Reshaping a nanobody against an Rha family transcriptional regulator

The surface in question lies mostly on helices near the amino terminus of an Rha family transcriptional regulator from Pseudomonadota, where nonpolar side chains sit beside polar and charged ones. The sequence shown may be a single domain of that protein. The binder is a nanobody of 122 residues.

Target: MTPLKKAIFVFGREHIAQAAGVSSPSLVSHWVRRGVPPKHCKAIEKATDGLVTAHDLRPDIFPTPDNLPTEVNQ

Starting nanobody: QVQLVESGGGLVQAGGSLRLSCAASGRGIRVLNMGWFRQAPGKERDIVAAIYMDSGSAYYADSVKGRFTISRDNAKNTVYLQMNSLKPEDTAVYYCNAPVSYEGSPYTRISWGQGTQVTVSS

Folding the sequences together gives this model.
């Protein structure tokens, strides 16, 4: 199952659409085929509490795992 | 305020079974999906299974397919996880999750339960 389909199945299209600021849940369904627009990836990550990350959604845009809890360390 | 309460965890020998329950409560809430996640010590929280409350359509992680069954009682906003053929690798805290909306609002918020411990001894 793709990362976006997992997010939709667990949280619902309505929740994902709300997080992305789009008016129609059907736009989220279209992203399954077309890819998630990069500008929405971080919002979706936050809306899923990190279940799917921006890297998971668009690894071509977000190559690092910055969506993990940030650690101030060495 | 919405509350998710998990129950049914415990200690069981490998090959055994457990049944988890999670009830969502709160005034004027609508629960669209519910799911089970688990987190073993030192590991990330990971999805186990999820279900659409209205249709009963379900998703399972590959590691539990054929052993675990998710079901729901939509009238009670309750989800169940029947866990059969348990393995030591299934040892984790199991969390219930739901996106919840309130009557009169189009917005949802994610709600998590407190977790219930499942321990499978070899």
């Amino acid at each position: 199952m793709t990362p976006l389909k997992k997010a939709i199945f667990v949280f619902g299209r309505e929740h994902i659409a709300q997080a992305a600021g789009v008016s129609s849940p059907s736009l989220v369904s279209h992203w399954v085929r077309r890819g998630v627009p990069p500008k929405h990836c971080k919002a979706i990550e936050k809306a899923t509490d990190g279940l799917v990350t921006a890297h998971d959604l668009r690894p071509d845009i977000f190559p690092t795992p910055d969506n993990l809890p940030t650690e101030v360390n060495q | 305020q919405v509350q998710l309460v998990e129950s049914g965890g415990g200690l069981v020998q490998a090959g055994g079974s457990l049944r988890l329950s999670c009830a969502a409560s709160g005034r004027g809430i609508r629960v669209l999906n519910m799911g089970w996640f688990r987190q073993a010590p030192g590991k990330e929280r990971d999805i186990v299974a999820a279900i659409y409350m209205d249709s009963g359509s379900a998703y399972y992680a590959d590691s539990v397919k054929g052993r675990f069954t998710i079901s729901r009682d939509n009238a009670k906003n309750t989800v169940y996880l029947q866990m059969n053929s348990l393995k030591p690798e299934d040892t984790a805290v199991y969390y219930c999750n739901a996106p919840v909306s309130y009557e009169g609002s189009p917005y949802t918020r994610i709600s998590w339960g407190q977790g219930t411990q499942v321990t499978v001894s070899s």

Every structure and outcome here is a prediction model's reading of the interface, not a laboratory measurement. Residues are numbered sequentially along each chain, without an antibody scheme. Each round makes substitutions in the incumbent, the best nanobody so far, and is compared with it.

Q: Round 1 puts aspartate in place of Ser57, in CDR2. The starting nanobody cannot be placed reliably on the target, so the serine has no known partner. What does a negative charge do here?

A: Predicted binding is about the same. The placement remains uncertain, leaving no contacts to interpret, and the starting design stays.

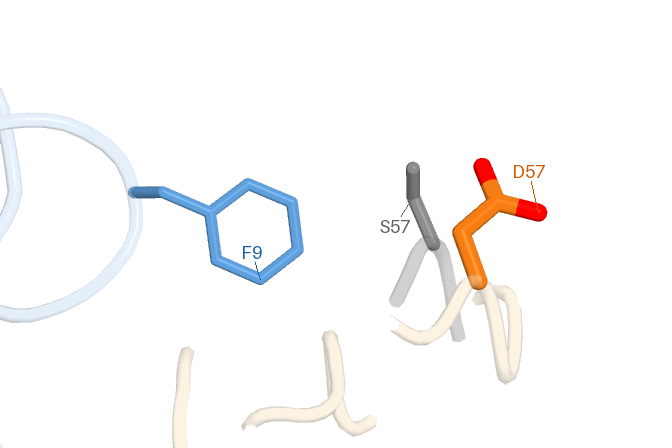
Aspartate in place of Ser57 near target Phe9, with the old side chain gray, the new one orange and target residues blue. Dashes in these pictures mark polar contacts in a single prediction; the text goes by what most predictions agree on, which may be fewer bonds.

Q: Round 2 tries arginine in place of Tyr107, a CDR3 residue whose contacts are likewise unknown. How does trading a ring for a positive charge fare?

A: Predicted affinity hardly moves. The model still finds no convincing arrangement, and the incumbent is unchanged.

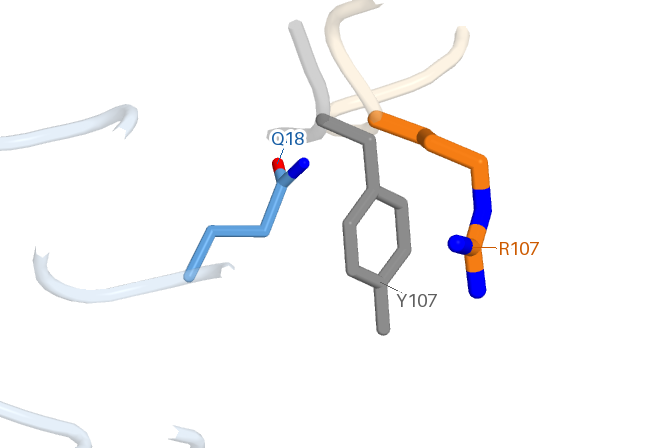
Arginine in place of Tyr107, shown with target Gln18.

Q: Round 3 combines asparagine in place of Tyr52, in CDR2, with valine in place of Pro99, in CDR3. Neither old residue has established contacts. What follows?

A: Predicted binding is far stronger, and this design becomes the incumbent. The nanobody now has a defined position, with Val99 against the target's Phe11 and His15, while Asn52 makes no consistent contact. Valine offers a compact nonpolar surface and restores the backbone NH that proline lacks, which may help the loop settle. This round alone cannot divide the credit.

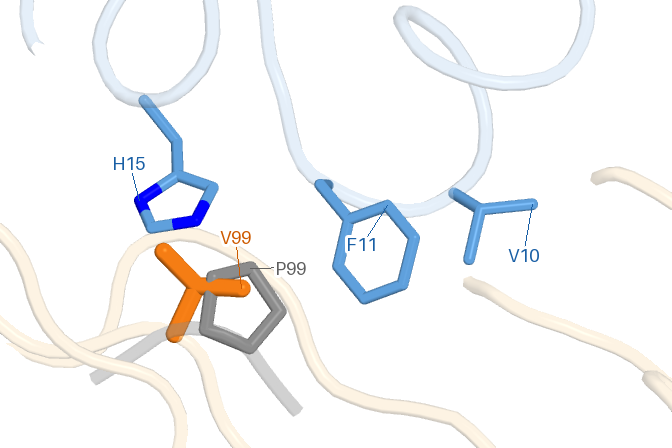
Valine in place of Pro99, shown with target Val10, Phe11 and His15.

Q: Round 4 puts valine in place of both Leu32 and Ile110. Leu32, in CDR1, grazes target Glu14, and Ile110, in CDR3, rests on target Phe11 and His15. Does shortening them matter?

A: Predicted affinity holds roughly level, so neither is kept. Both valines retain the old contacts. The binder's Arg30 gains a salt bridge to target Glu14 while its Phe37 leaves target Phe11, changes that may offset each other.

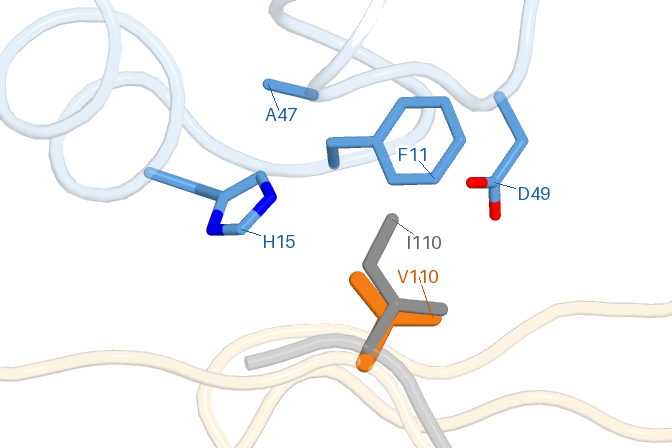
Valine in place of Ile110, shown with target Phe11, His15, Ala47 and Asp49.

Q: Round 5 brings histidine in place of Leu32 and leucine in place of Asn33, both in CDR1. Leu32 brushes target Glu14. Asn33 hydrogen-bonds to the target backbone at Phe9 and Val10 and touches Phe11. How does the pair fare?

A: Predicted binding is weaker, and both are dropped. His32 finds no steady partner, and other contacts shift. Leu33 still meets target Phe11, but its hydrocarbon side chain cannot hydrogen-bond. Leaving the target backbone without that partner is a likely cost, though His32 may contribute.

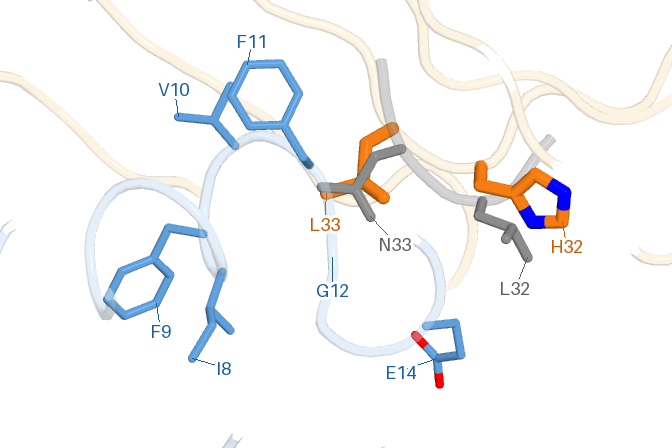
Leucine in place of Asn33 and histidine in place of Leu32, shown with target Phe9, Val10, Phe11 and Glu14.

Q: Round 6 has leucine in place of Thr108, in CDR3. The threonine lies against target His15, hydrogen-bonds to His15 and Gln18, and also bonds to Gln18 through its backbone. What does a larger, nonpolar residue do?

A: Predicted affinity falls, and threonine stays. Leu108 touches target Glu14 and His15 and keeps the backbone bond, but the side-chain hydrogen bonds vanish. The binder's Asn33 also loses its bond to target Val10. Added nonpolar bulk apparently cannot replace a hydroxyl on this polar stretch of helix.

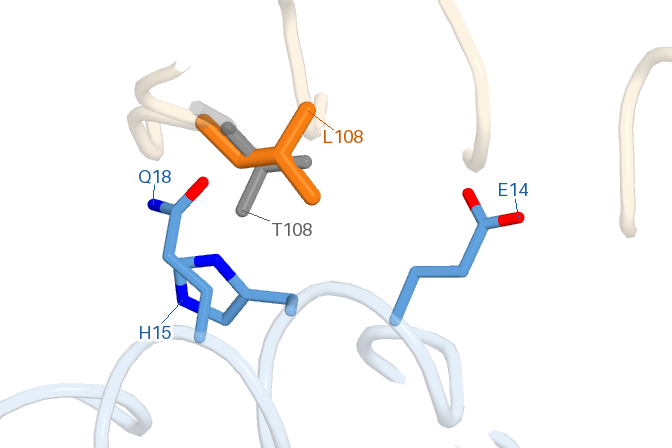
Leucine in place of Thr108, shown with target Glu14, His15 and Gln18.

Q: Round 7 pairs aspartate in place of Ser57, which skims target Phe9, with phenylalanine in place of Tyr102, a CDR3 residue without a regular partner. What happens?

A: Predicted binding is essentially unchanged, and the incumbent stands. Asp57 skims the same ring, Phe102 remains unengaged, and the binder's Asn33 adds contact with target Val10. Both substituted positions seem too peripheral for these changes to count.

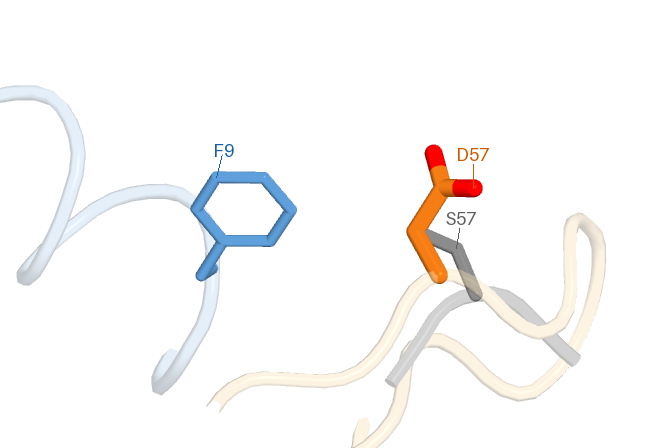
Aspartate in place of Ser57, shown with target Phe9.

Q: Round 8 puts histidine in place of both Asn33 and Tyr59. Asn33 bonds to the target backbone at Phe9 and Val10 and touches Phe11, while Tyr59, in CDR2, spans target Met1, Lys6, Phe9 and Val10. Can histidine do these jobs?

A: The pair gives weaker predicted binding and is discarded. His33 touches target Phe11 and Gly12 without the backbone bonds, and His59 reaches only Phe9. A new salt bridge from binder Asp46 to target Lys6 does not make up the difference. Histidine probably has the wrong geometry for one site and too little nonpolar surface for the other, though the effects are not separated.

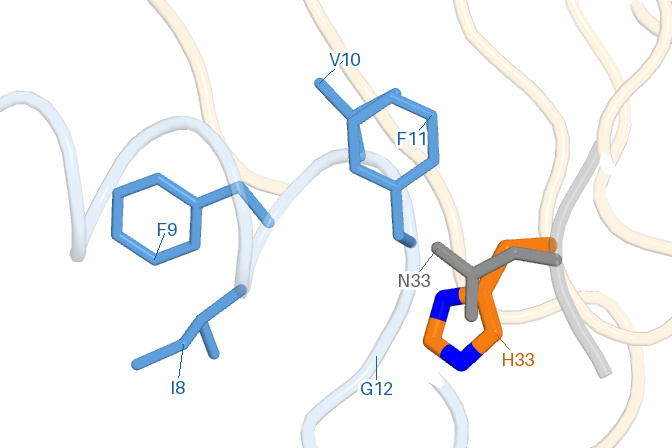
Histidine in place of Asn33, shown with target Phe9, Val10, Phe11 and Gly12.

Q: Round 9 tests isoleucine in place of Ala50, a CDR2 residue touching target Val10, and asparagine in place of Val99, which sits on target Phe11 and His15. What is the result?

A: Predicted affinity falls steeply, and the incumbent remains. The variant can no longer be placed with confidence. Isoleucine may crowd a space that suits a methyl group, and asparagine brings a polar amide to an aromatic patch. Either could be responsible.

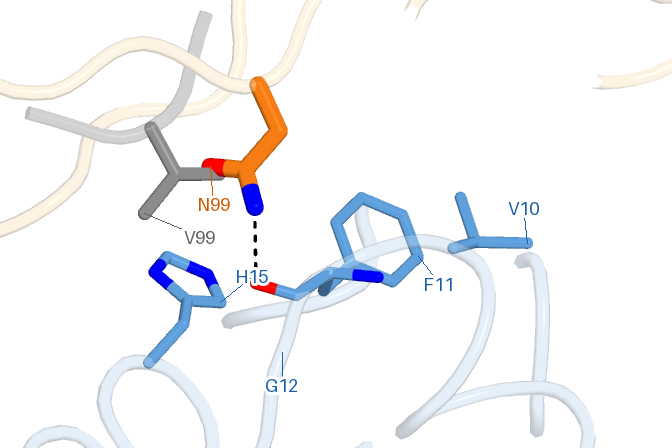
Asparagine in place of Val99, shown with target Val10, Phe11, Gly12 and His15.

Q: Round 10 offers glutamate in place of Ser57, at the edge of target Phe9, and leucine in place of Tyr59, which covers target Met1, Lys6, Phe9 and Val10. How does this compare?

A: Predicted binding is weaker, so neither is adopted. Glu57 leans more fully on target Phe9, but Leu59 holds only Met1 and Phe9, and the binder's Asn33 loses its bond to target Val10. As with histidine, a smaller side chain covers less than tyrosine, which plausibly explains the decline.

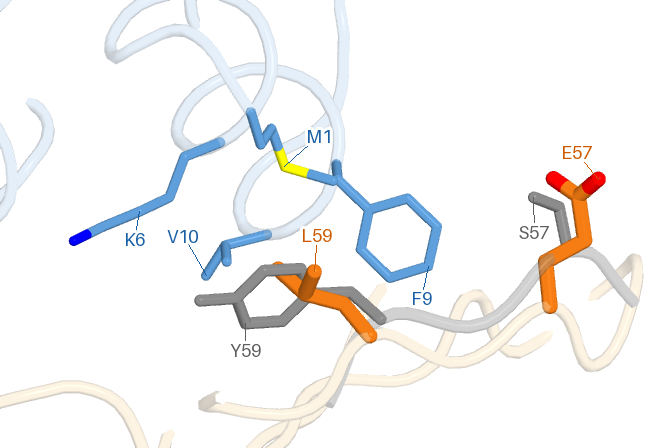
Leucine in place of Tyr59 and glutamate in place of Ser57, shown with target Met1, Lys6, Phe9 and Val10.

Q: Round 11 uses methionine in place of Val99, which contacts target Phe11 and His15, and leucine in place of Tyr107, which lies along target Gln18. What do these nonpolar replacements do?

A: Predicted binding is much weaker, with no dependable placement, and both are rejected. A long, flexible methionine may fit poorly where compact valine sits, suggesting that nonpolar character alone is insufficient. Leu107 could share the blame.

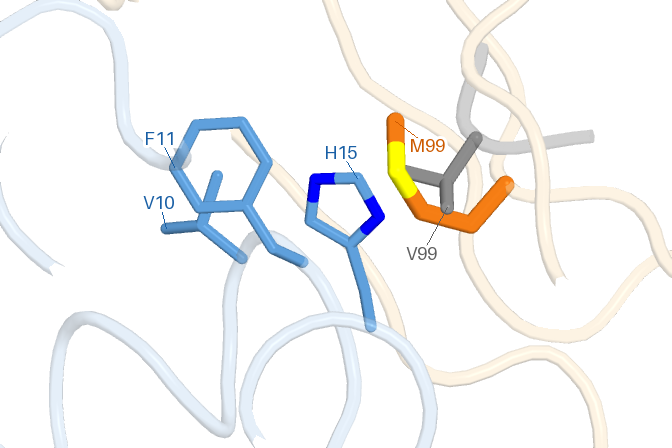
Methionine in place of Val99, shown with target Val10, Phe11 and His15.

Q: Round 12 sets leucine in place of Ile110, which rests on target Phe11 and His15. Does moving a branch point make a difference?

A: Predicted affinity rises, and Leu110 is carried forward. It keeps target Phe11 and meets Thr48 and Asp49 instead of His15. The binder's Trp112 gains target Leu51 as its Ile47 lets go, and Thr108 loses its backbone bond to target Gln18. Leucine branches farther from the backbone than isoleucine or valine and may fit better, though these mixed changes give no clear explanation.

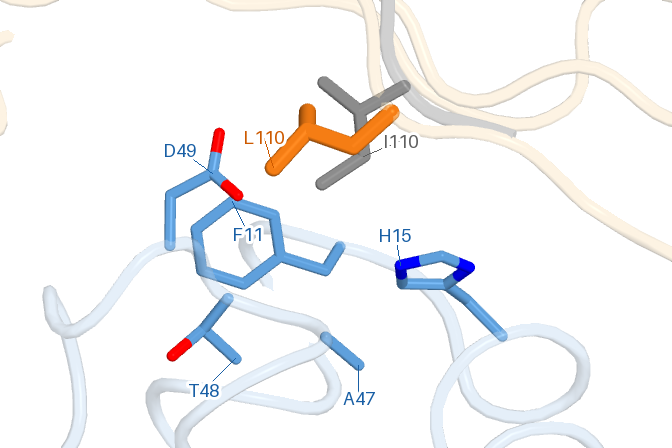
Leucine in place of Ile110, shown with target Phe11, His15, Ala47, Thr48 and Asp49.

Q: Round 13 places threonine in place of Tyr107, whose side chain leans on target Gln18. What comes of removing the ring?

A: There is little change in predicted binding, and tyrosine is retained. Thr107 only brushes the glutamine, which suggests that the ring's contact contributes little.

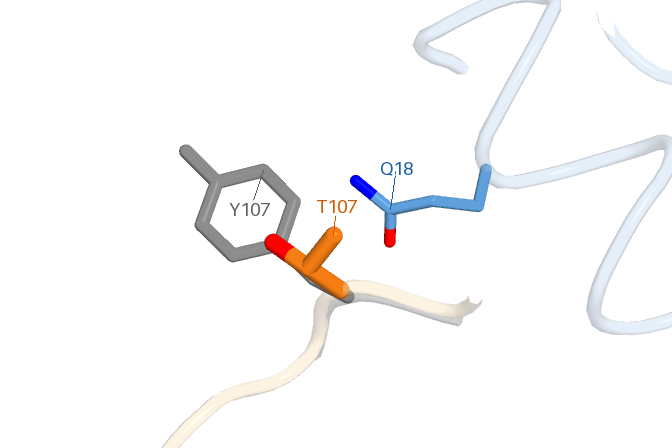
Threonine in place of Tyr107, shown with target Gln18.

Q: Round 14 makes two CDR3 substitutions: arginine in place of Asn97, which grazes target Phe11, and valine in place of Ser101, which has no consistent contact. How does the design respond?

A: Predicted binding is stronger, and both join the incumbent. Arg97 hydrogen-bonds to the backbone of target Val10, while Val101 stays unengaged. The binder's Thr108 recovers its backbone bond to target Gln18 and its Ile47 returns to target Leu51, although its Phe37 loses contacts. Arginine's long reach to the backbone is the likelier cause, but neither substitution is tested alone.

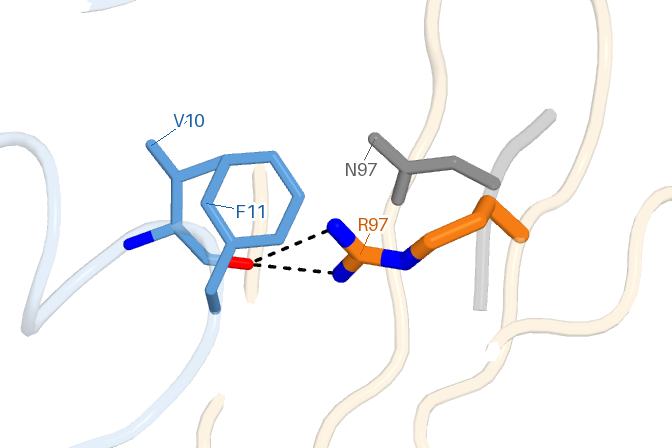
Arginine in place of Asn97, shown with target Val10 and Phe11.

Q: Round 15 joins leucine in place of Tyr59 with serine in place of Thr108. Tyr59 covers target Met1, Lys6, Phe9 and Val10. Thr108 touches target Glu14 and His15 and hydrogen-bonds to His15 and Gln18. What do the smaller residues do?

A: Predicted affinity falls sharply, the placement becomes uncertain, and the incumbent stays. Serine keeps a hydroxyl but lacks threonine's methyl, while leucine covered less surface in round 10. Trimming both sites may loosen the interface in two places at once.

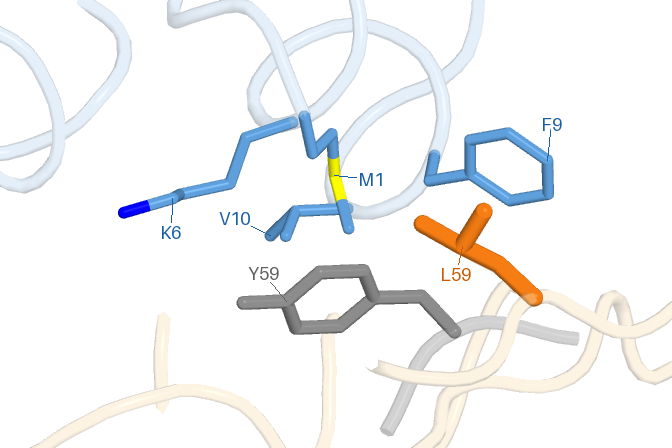
Leucine in place of Tyr59, shown with target Met1, Lys6, Phe9 and Val10.

Q: Round 16 introduces glycine in place of Tyr107, which lies against target Gln18, and isoleucine in place of Thr108, the hydrogen-bonding partner of target His15 and Gln18. What is the effect?

A: Far weaker predicted binding rules out the pair, and the model cannot settle on a complex. Isoleucine branches like threonine but, like leucine, has no hydroxyl. Glycine may also make the loop too flexible, so the cause is not isolated.

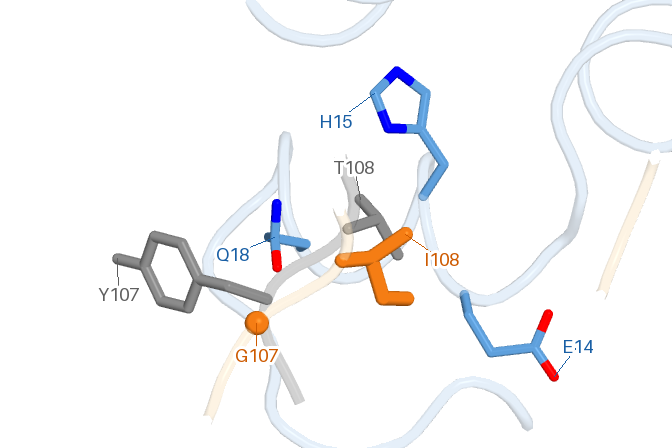
Isoleucine in place of Thr108 and glycine in place of Tyr107, shown with target Glu14, His15 and Gln18.

Q: Round 17 returns proline in place of Val99, which now contacts target Phe11. How does the original residue fare in this setting?

A: Predicted affinity falls a long way, and valine stays. Pro99 touches target Phe11 and His15, but the binder's Arg97 exchanges its bond to the target Val10 backbone for a salt bridge with target Asp49. Proline's rigid ring may reshape the loop. This single substitution shows that valine matters here and supports a role for it in round 3.

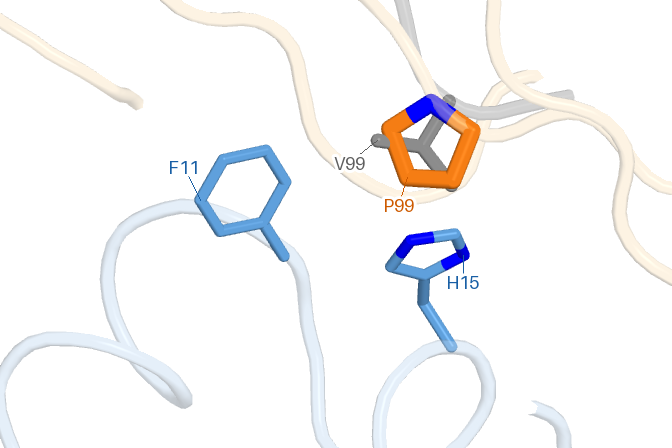
Proline in place of Val99, shown with target Phe11 and His15.

Q: Round 18 combines aspartate in place of Ser57, which skims target Phe9, with arginine in place of Tyr107, which rests on target Gln18. What do these charges do now?

A: Predicted binding stays about level, and neither is kept. Asp57 makes fuller contact with target Phe9, while Arg107 only grazes target Gln18. Both positions probably lie at the rim, where water can accommodate a charge.

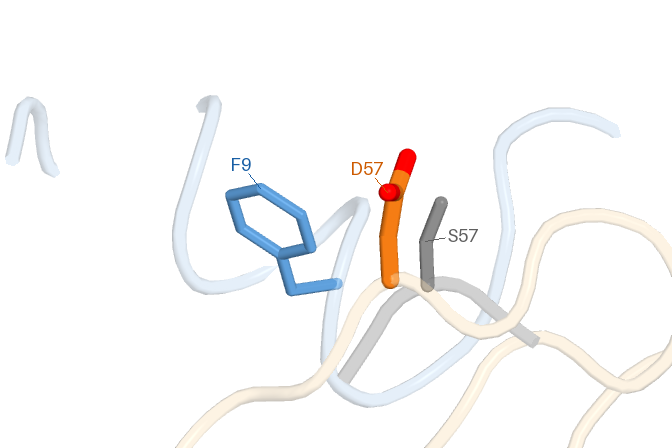
Aspartate in place of Ser57, shown with target Phe9.

Q: Round 19 changes CDR2, with glutamate in place of Ser55, which has no steady partner, and threonine in place of Ala58, which brushes target Phe9. What happens?

A: Predicted affinity is much as before, and the incumbent holds. Glu55 finds no partner and Thr58 keeps only the glancing contact, as expected of peripheral positions.

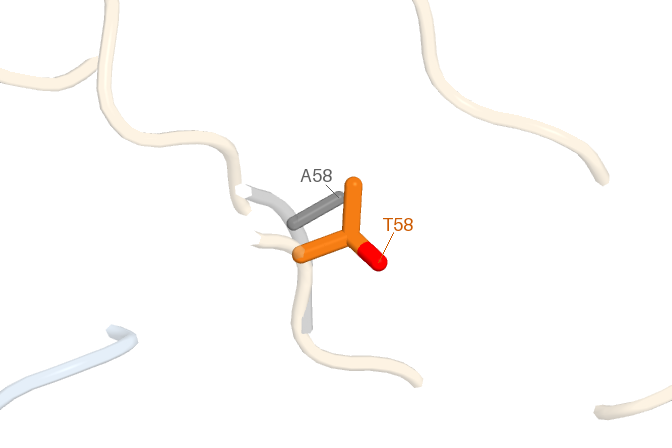
Threonine in place of Ala58, with no target residue close enough to be drawn.

The best design overall comes from round 14 and carries Asn52, Arg97, Val99, Val101 and Leu110. Its predicted binding is far stronger than the start's, and its modelled interface is moderately confident.

Final nanobody: QVQLVESGGGLVQAGGSLRLSCAASGRGIRVLNMGWFRQAPGKERDIVAAINMDSGSAYYADSVKGRFTISRDNAKNTVYLQMNSLKPEDTAVYYCRAVVVYEGSPYTRLSWGQGTQVTVSS

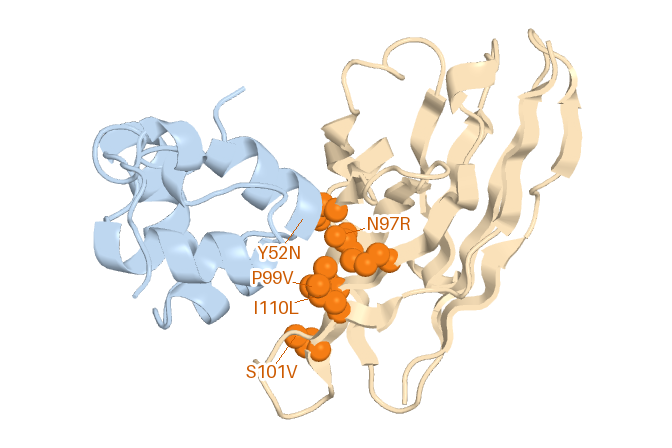
The whole final complex, with the target pale blue, the binder pale orange and side chains that differ from the start as orange spheres.

The predictions favor a binder that covers the target's Phe9, Val10 and Phe11 with well-fitted nonpolar groups. That means compact valine at binder position 99 and leucine at 110 against target Phe11, Ala50 and framework Ile47 against target Val10, and a broad tyrosine at 59 across target Met1, Lys6, Phe9 and Val10. They also favor polar partners around that patch: Asn33 and Arg97 for the target backbone at Phe9 and Val10, and Thr108 for target His15 and Gln18.

The clearest things to avoid are proline at binder position 99 and the loss of the hydroxyl at 108. Paired substitutions also caution against a polar or longer residue at 99, bulk at 50, a smaller residue at 59 or 108, and replacing Asn33. Binder positions 55, 57, 58 and 102 appear to tolerate change, as does 107 with threonine or arginine, but none of those changes raises predicted affinity.